# Reading a minibinder one mutant at a time

The target is a lipocalin-like domain-containing protein from Dyadobacter.

Target sequence: MKKTLFILTFLAFVQCRESRKVDPEPLPEIASIAGKWRVIAYSRASGDSLITDTVTTENAAFYVFRYDGVLVNENGYRPCCLPQNYFLNENFFEAKPLKPVESDPACQYVYCGGCPEMTLTTPTADNLLMETCKGTYTSLVREK

Starting binder: GKEEITQEEFEEIYEDALSDGQKPLPPPPSEEELEEILKVFSKNALISYVEFEKDGKKEKWVHIRKNGQNFLIPLPN

This is the structural model for those sequences.
């Protein structure tokens, strides 16, 4: 039979799979952090001690590292005042979007009183420590 | 310790924001826009309203502390 008929059948299968939200594999450099994360605590230095505020599940904030390493909030926007680039376990990464992403509309009114760097460490496969200013930490766990 | 920002803390944050080379100030948001912005930030955020005098002019700001970060939003005088 003709190649045209085969091509149409193949396209139908592709459409069905696309409805299953097929994202590519994460870039190797950020594979360890790709996915959804839930904030469980904030910590900051205060004098000689560390002040930690735990976050309940009901009040949790979420972050997603996309397969391309772009950080988004739970609404799919880039959060305000977070850099596009970061250090992951001491290795620099420049997040260049491979699919569209917009900044949160709220960002247009906001001045960032903050640090230009984001440092990420992964103590375990399911734990993430984010430092956005020196001595200021966000602890996260991988959301299923 | 209260979680609200002190005057000294605000002044440090304000100076840090200026040290990146002054950007043109955005216009203050409308009341409706501010409400929408605060919905974005309200979960797990500490929000303070700050009056600040600079060069003989009174300035009004919203300070938001969220996720270990500080955000400043200007308000109309």
């Amino acid at each position: 039979m003709k190649k045209t008929l085969f091509i149409l059948t193949f396209l139908a299968f592709v459409q069905c799979r696309e409805s299953r939200k097929v994202d590519p594999e994460p870039l190797p450099e950020i594979a360890s952090i790709a996915g959804k994360w839930r904030v469980i605590a904030y910590s900051r230095a205060s004098g000689d001690s560390l002040i930690t505020d735990t976050v309940t599940t009901e009040n949790a904030a979420f972050y997603v590292f996309r397969y391309d390493g772009v950080l988004v909030n739970e609404n799919g926007y880039r959060p305000c005042c977070l850099p596009q680039n970061y250090f992951l376990n001491e290795n620099f990464f420049e997040a260049k979007p491979l699919k569209p992403v917009e900044s949160d509309p709220a960002c247009q009114y906001v001045y960032c009183g903050g640090c230009p760097e984001m440092t990420l460490t992964t103590p375990t496969a399911d734990n993430l420590l984010m430092e956005t200013c020196k001595g200021t930490y966000t602890s996260l766990v991988r959301e299923k | 310790g209260k979680e609200e920002i002190t005057q000294e803390e605000f002044e440090e944050i304000y100076e840090d924001a200026l040290s990146d080379g002054q950007k043109p100030l955005p216009p203050p948001p409308s009341e409706e826009e501010l409400e929408e912005i605060l919905k974005v930030f309200s979960k797990n955020a500490l929000i303070s309203y700050v009056e600040f005098e600079k060069d003989g002019k009174k300035e009004k700001w919203v300070h938001i502390r969220k996720n270990g970060q500080n955000f400043l939003i200007p308000l109309p005088n």

All structures here are modeled, so every effect on binding is a prediction rather than a measurement.

## E33Q+I73A

Binder E33, in helix 2, hydrogen-bonds to and rests against target Y109, while I73, in strand 3, touches target V110. True or false: E33Q+I73A costs predicted binding?

True. The mutant cannot be placed reliably on the target. Removing the charge or shrinking the hydrophobic side chain could be responsible, and the starting design remains the incumbent.

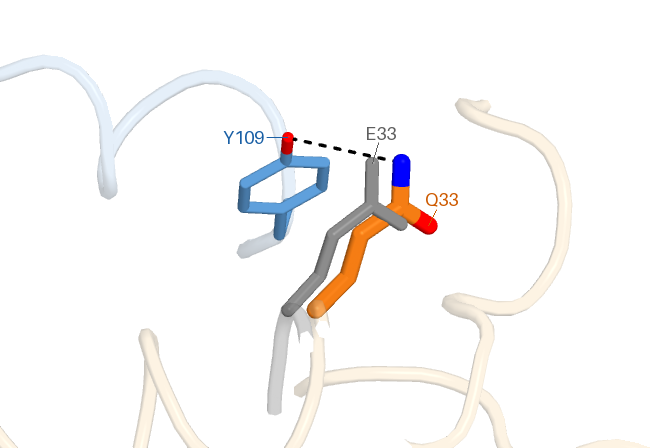
E33Q near target Y109, with the old side chain gray, the new one orange and target residues blue. The close-ups each come from a single predicted structure, whose polar contacts are dashed; only those that persist from model to model count as bonds in the text.

## E3Q+F71M

The binder's loop residue E3 grazes target R44 and D53, and F71, in strand 3, sits against target C80, C81 and V110. Does E3Q+F71M give the target a stronger predicted partner?

Yes, and it becomes the incumbent. Q3 makes no lasting contact, M71 keeps C81 and V110, and binder F41 gains target A106. Flexible methionine may settle into this patch more easily than a rigid ring, though neither substitution is tested alone.

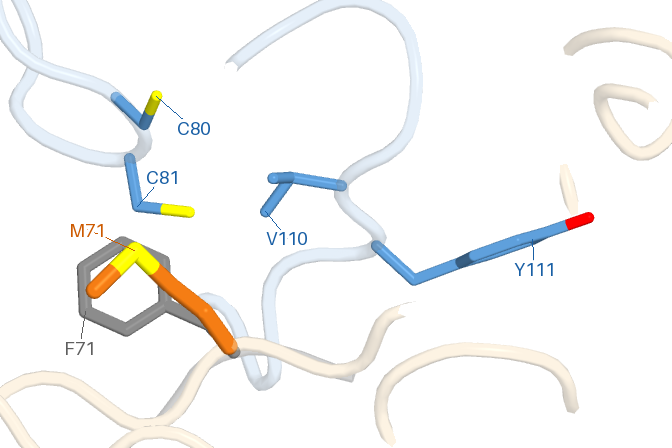
F71M with target C80, C81, V110 and Y111.

## I37L

Binder I37, in helix 2, lies against target A106 and Y109. What is the predicted effect of I37L?

Negligible. Leucine touches the same residues, suggesting that either hydrophobic shape serves. The incumbent stays.

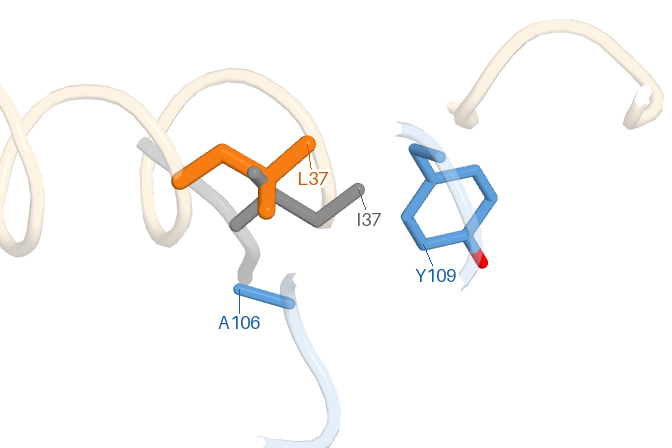
I37L beside target A106 and Y109.

## L18I+G68Q+N70T

Binder L18, in helix 1, contacts target Y111, and loop residue G68 brushes target T132 and T136. N70, in strand 3, forms a backbone hydrogen bond with target G113. True or false: L18I+G68Q+N70T weakens modeled binding?

True, severely, and no dependable pose emerges. Glycine allows backbone angles that glutamine resists, so the turn into strand 3 may suffer, but the other substitutions could also contribute.

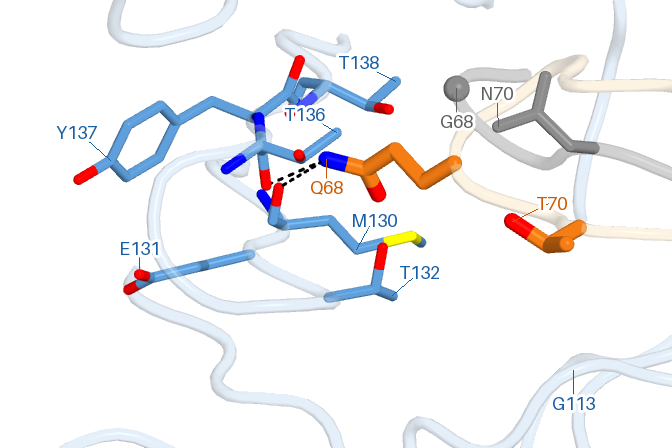
G68Q and N70T near target G113, T132, T136 and T138.

## I13L+P29L

Binder I13, in helix 1, just reaches target G113, and loop residue P29 leans on target Y109. Is I13L+P29L expected to be a stronger partner than the incumbent?

No, a far weaker one, with no trustworthy pose. Proline may both stiffen the loop and suit the tyrosine ring, although I13L cannot be ruled out as the cause.

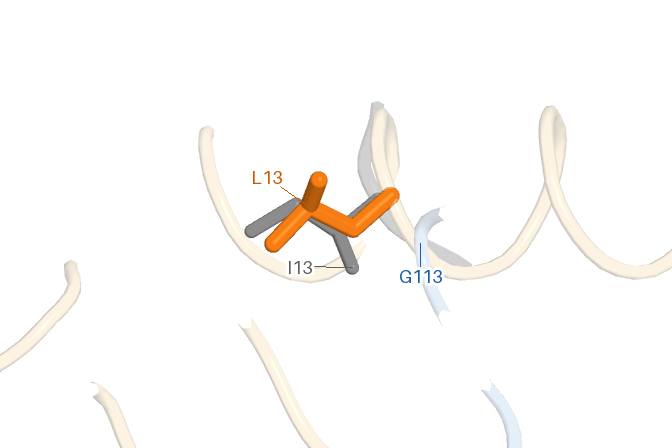
I13L near target G113, with the mutant laid onto the earlier design's pose.

## Q69M

Binder Q69, in strand 3, touches target L82. What verdict describes the predicted change with Q69M?

Minimal. Methionine reaches target C81 and T132 as well as L82, but the wider contact brings no clear gain. Glutamine stays.

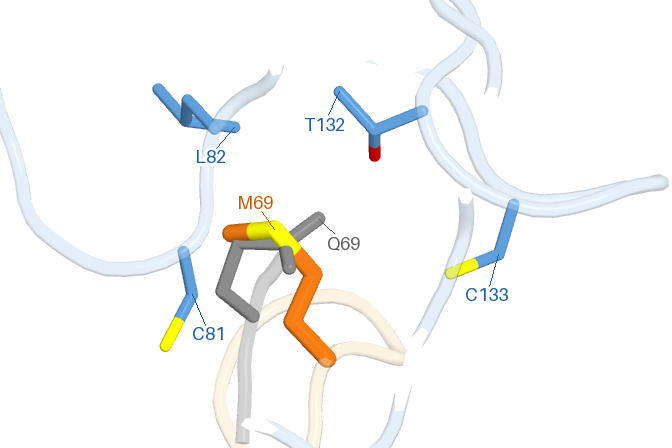
Q69M among target C81, L82, T132 and C133.

## P28L+F41T

In the binder's loops, P28 skims target Y109, while F41 presses against target C80 and A106. True or false: P28L+F41T loses predicted binding?

True. L28 still only skims Y109, and T41 has no steady contact. Binder P27 picks up Y109, while Q69 loses target L82. Threonine is probably too small to replace the ring, though P28L may share the blame.

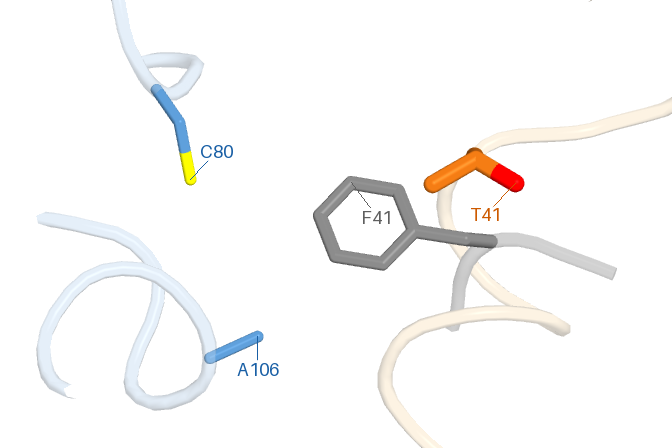
F41T near target C80 and A106.

## L72Y

Binder L72, in strand 3, pairs its backbone with that of target Y111. Does L72Y make a stronger partner in the model?

No, an equivalent one, so leucine stays. The backbone bond survives and tyrosine touches target G113. Binder I13 also gains G113, and Y14 and P26 make new contacts with Y111, while L18 loses it. These shifts apparently cancel out.

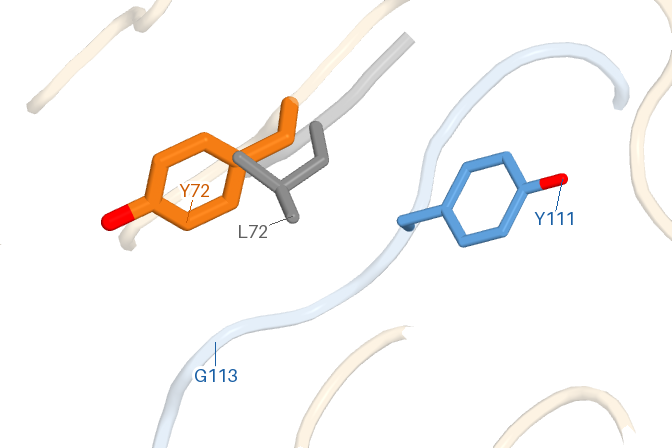
L72Y with target Y111 and G113.

## L72N+I73R

Alongside binder L72's backbone bond to target Y111, I73 rests on target V110. How would you sum up the predicted effect of L72N+I73R?

A steep decline, with no reliable placement. Putting polar and charged side chains into this hydrophobic stretch may unsettle the strand pairing, though their separate effects are unknown.

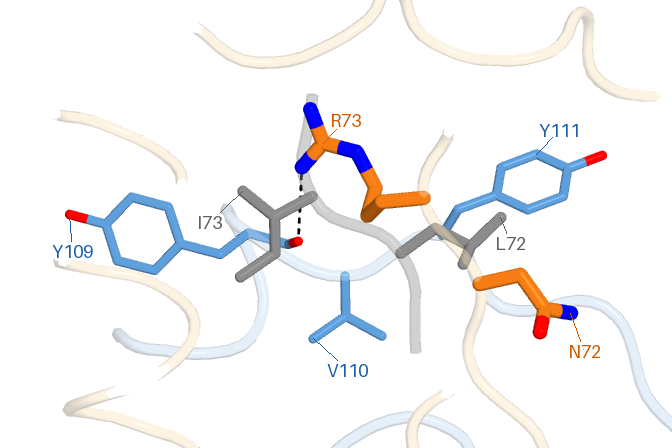
L72N and I73R near target Y109, V110 and Y111.

## P26L

The binder's loop residue P26 lies against target Y111. True or false: P26L costs predicted binding?

False; it gains binding and becomes the incumbent. L26 contacts target Q108 and Y109 and forms a backbone hydrogen bond with Q108. Binder Q22 adds packing and a backbone bond with target C112, and P24 meets Y109. Unlike proline, leucine has a backbone NH and more freedom to rotate, which probably lets the loop resettle along the target.

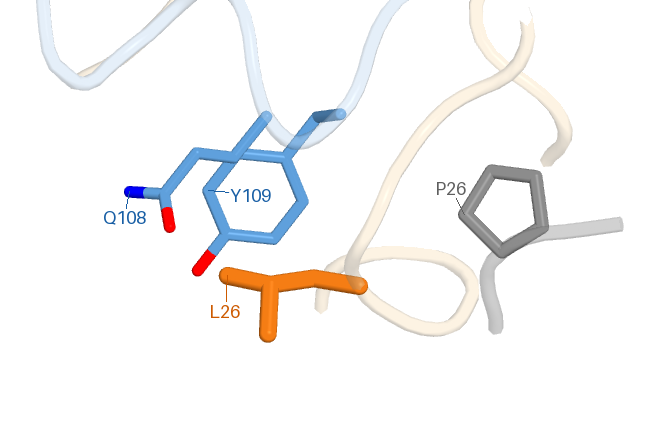
P26L beside target Q108 and Y109, with the old binder laid onto the new pose.

## V40M+L72F

Binder V40, in helix 2, touches target D104 and A106, and L72 bonds through its backbone to target Y111. Would V40M+L72F give the target a stronger predicted partner?

No, a much weaker one. M40 touches target P105 and A106, and F72 keeps the backbone bond. However, binder D16 loses its hydrogen bond to target G114, E33 its packing on Y109, and N44 its contact with Y42. The added bulk may nudge the partners out of alignment.

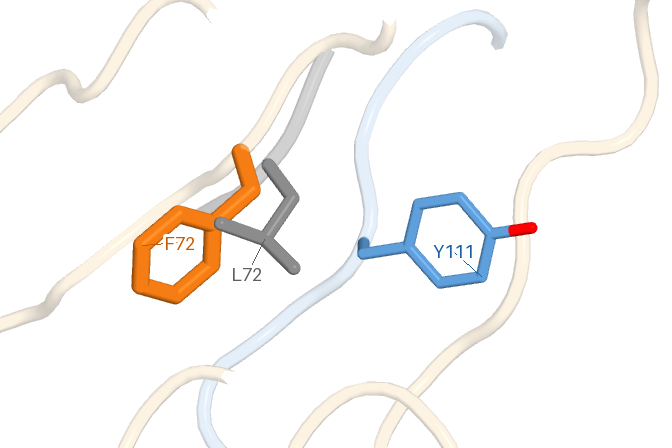
L72F beside target Y111.

## L72F

Binder L72 still holds its backbone bond to target Y111. What is predicted for L72F alone?

Decline. That bond persists and binder N44 gains target A61, but the D16 bond to G114 and the E33 packing on Y109 disappear again. The drop is smaller than with V40M included, suggesting that methionine adds harm. The contacts don't explain why tyrosine was tolerated here, though that was before P26L.

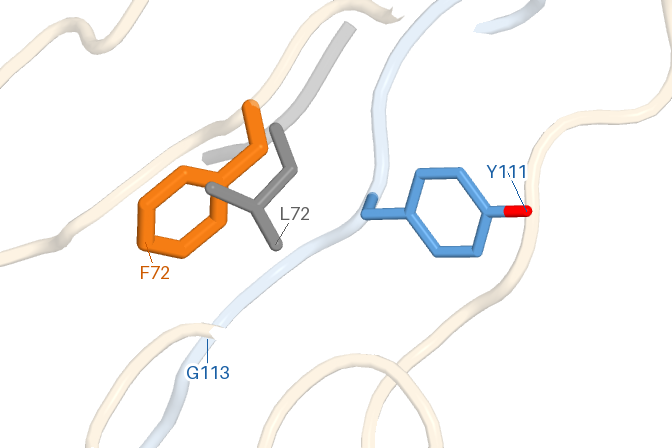
L72F with target Y111 and G113.

## R65Q+L72E

Binder R65, in strand 2, lightly touches target R44 and T136, while L72 pairs with target Y111. True or false: R65Q+L72E reduces expected binding?

True, sharply. Q65 grazes R44 and E72 keeps the backbone bond, but binder D16 loses its bond to target G114. A charge at position 72 may disturb its surroundings, although R65Q could matter too.

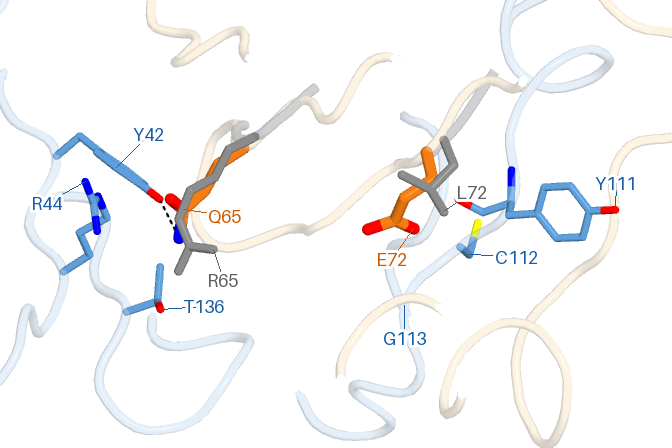
L72E and R65Q near target R44, Y111, G113 and T136.

## N70V+M71Q+L72K

In binder strand 3, N70 and L72 form backbone bonds with target G113 and Y111, while M71 contacts target C81 and V110. Is N70V+M71Q+L72K a stronger partner in the prediction?

No, it is far weaker, and its position is uncertain. Polar glutamine seems ill suited to the hydrophobic patch, but any of these substitutions could disrupt the strand.

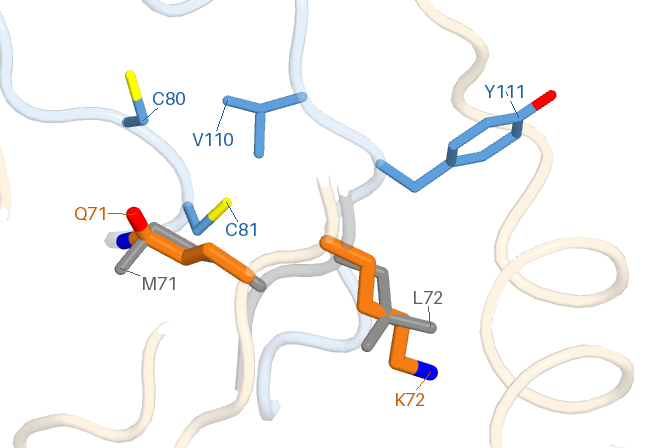
M71Q and L72K near target C80, C81, V110 and Y111.

## L18K+S19K+K66E

In binder helix 1, L18 contacts target Y111 and S19 has no consistent target partner. K66, in strand 2, brushes target Y63. Which word captures the predicted effect of L18K+S19K+K66E?

Improvement, making this the incumbent. K18 only grazes Y111, K19 stays free and E66 still brushes Y63. Binder Y14 and A17 now meet Y111, and A17 also reaches target C112. Meanwhile, binder E33 loses its packing on Y109, F41 its contact with A106, and N67 its bond to Y42. Helix 1 may sit more favorably, but no single substitution can take the credit.

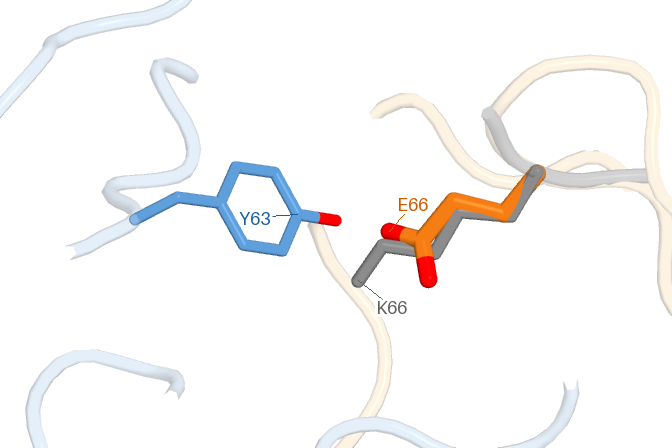
K66E near target Y63.

## K43N+R65T+L72M

The binder's loop residue K43 rests on target N59, R65 has no steady target contact, and L72 pairs with target Y111. True or false: K43N+R65T+L72M gives up predicted binding?

True, a great deal, and no convincing pose remains. Shorter asparagine may miss N59, or the strand substitutions may upset the fold. The incumbent stays.

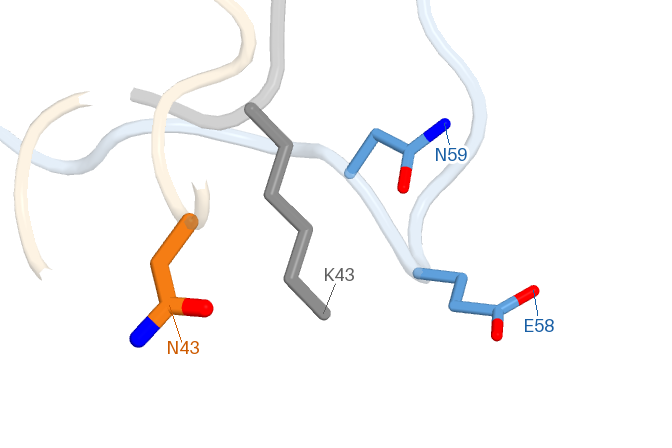
K43N near target E58 and N59, with the mutant laid onto the earlier design's pose.

## The resulting design

The best design carries E3Q+L18K+S19K+P26L+K66E+F71M. Its interface is confidently modeled, and its predicted binding is far better than the starting binder's.

Final sequence: GKQEITQEEFEEIYEDAKKDGQKPLLPPPSEEELEEILKVFSKNALISYVEFEKDGKKEKWVHIRENGQNMLIPLPN

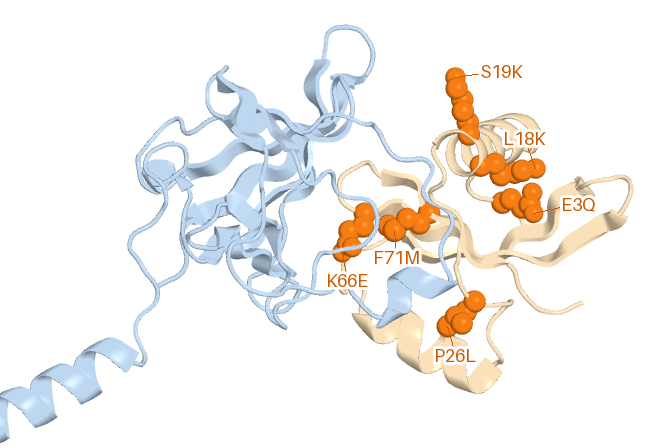
The final complex, with the target pale blue, the binder pale orange and side chains that differ from the start as orange spheres.

## What this target wants

The predictions favor a binder that grips target Q108 through G113 by the backbone. Binder N70 and L72 pair with G113 and Y111, Q22 with C112, and L25 and L26 with Q108. Leucine is preferred to proline at position 26.

Around those bonds, the models favor mostly hydrophobic packing. Binder Y14, A17, P24, W61 and P74 surround target Y111, while L26, P29 and I37 meet Y109, with leucine also acceptable at 37. M71 and I73 cover target V110, and compact V40 sits against A106. Polar side chains supply further hydrogen bonds: binder E33 to target Y109, N44 to N59, and N67 to Y63 and T138.

The predictions argue against phenylalanine at binder position 72, especially with methionine at 40. They also discourage polar or charged residues at 71 to 73 and replacing P29, F41 or G68, though that evidence comes only from combined substitutions. Extra contact alone, as with Q69M, need not improve predicted binding.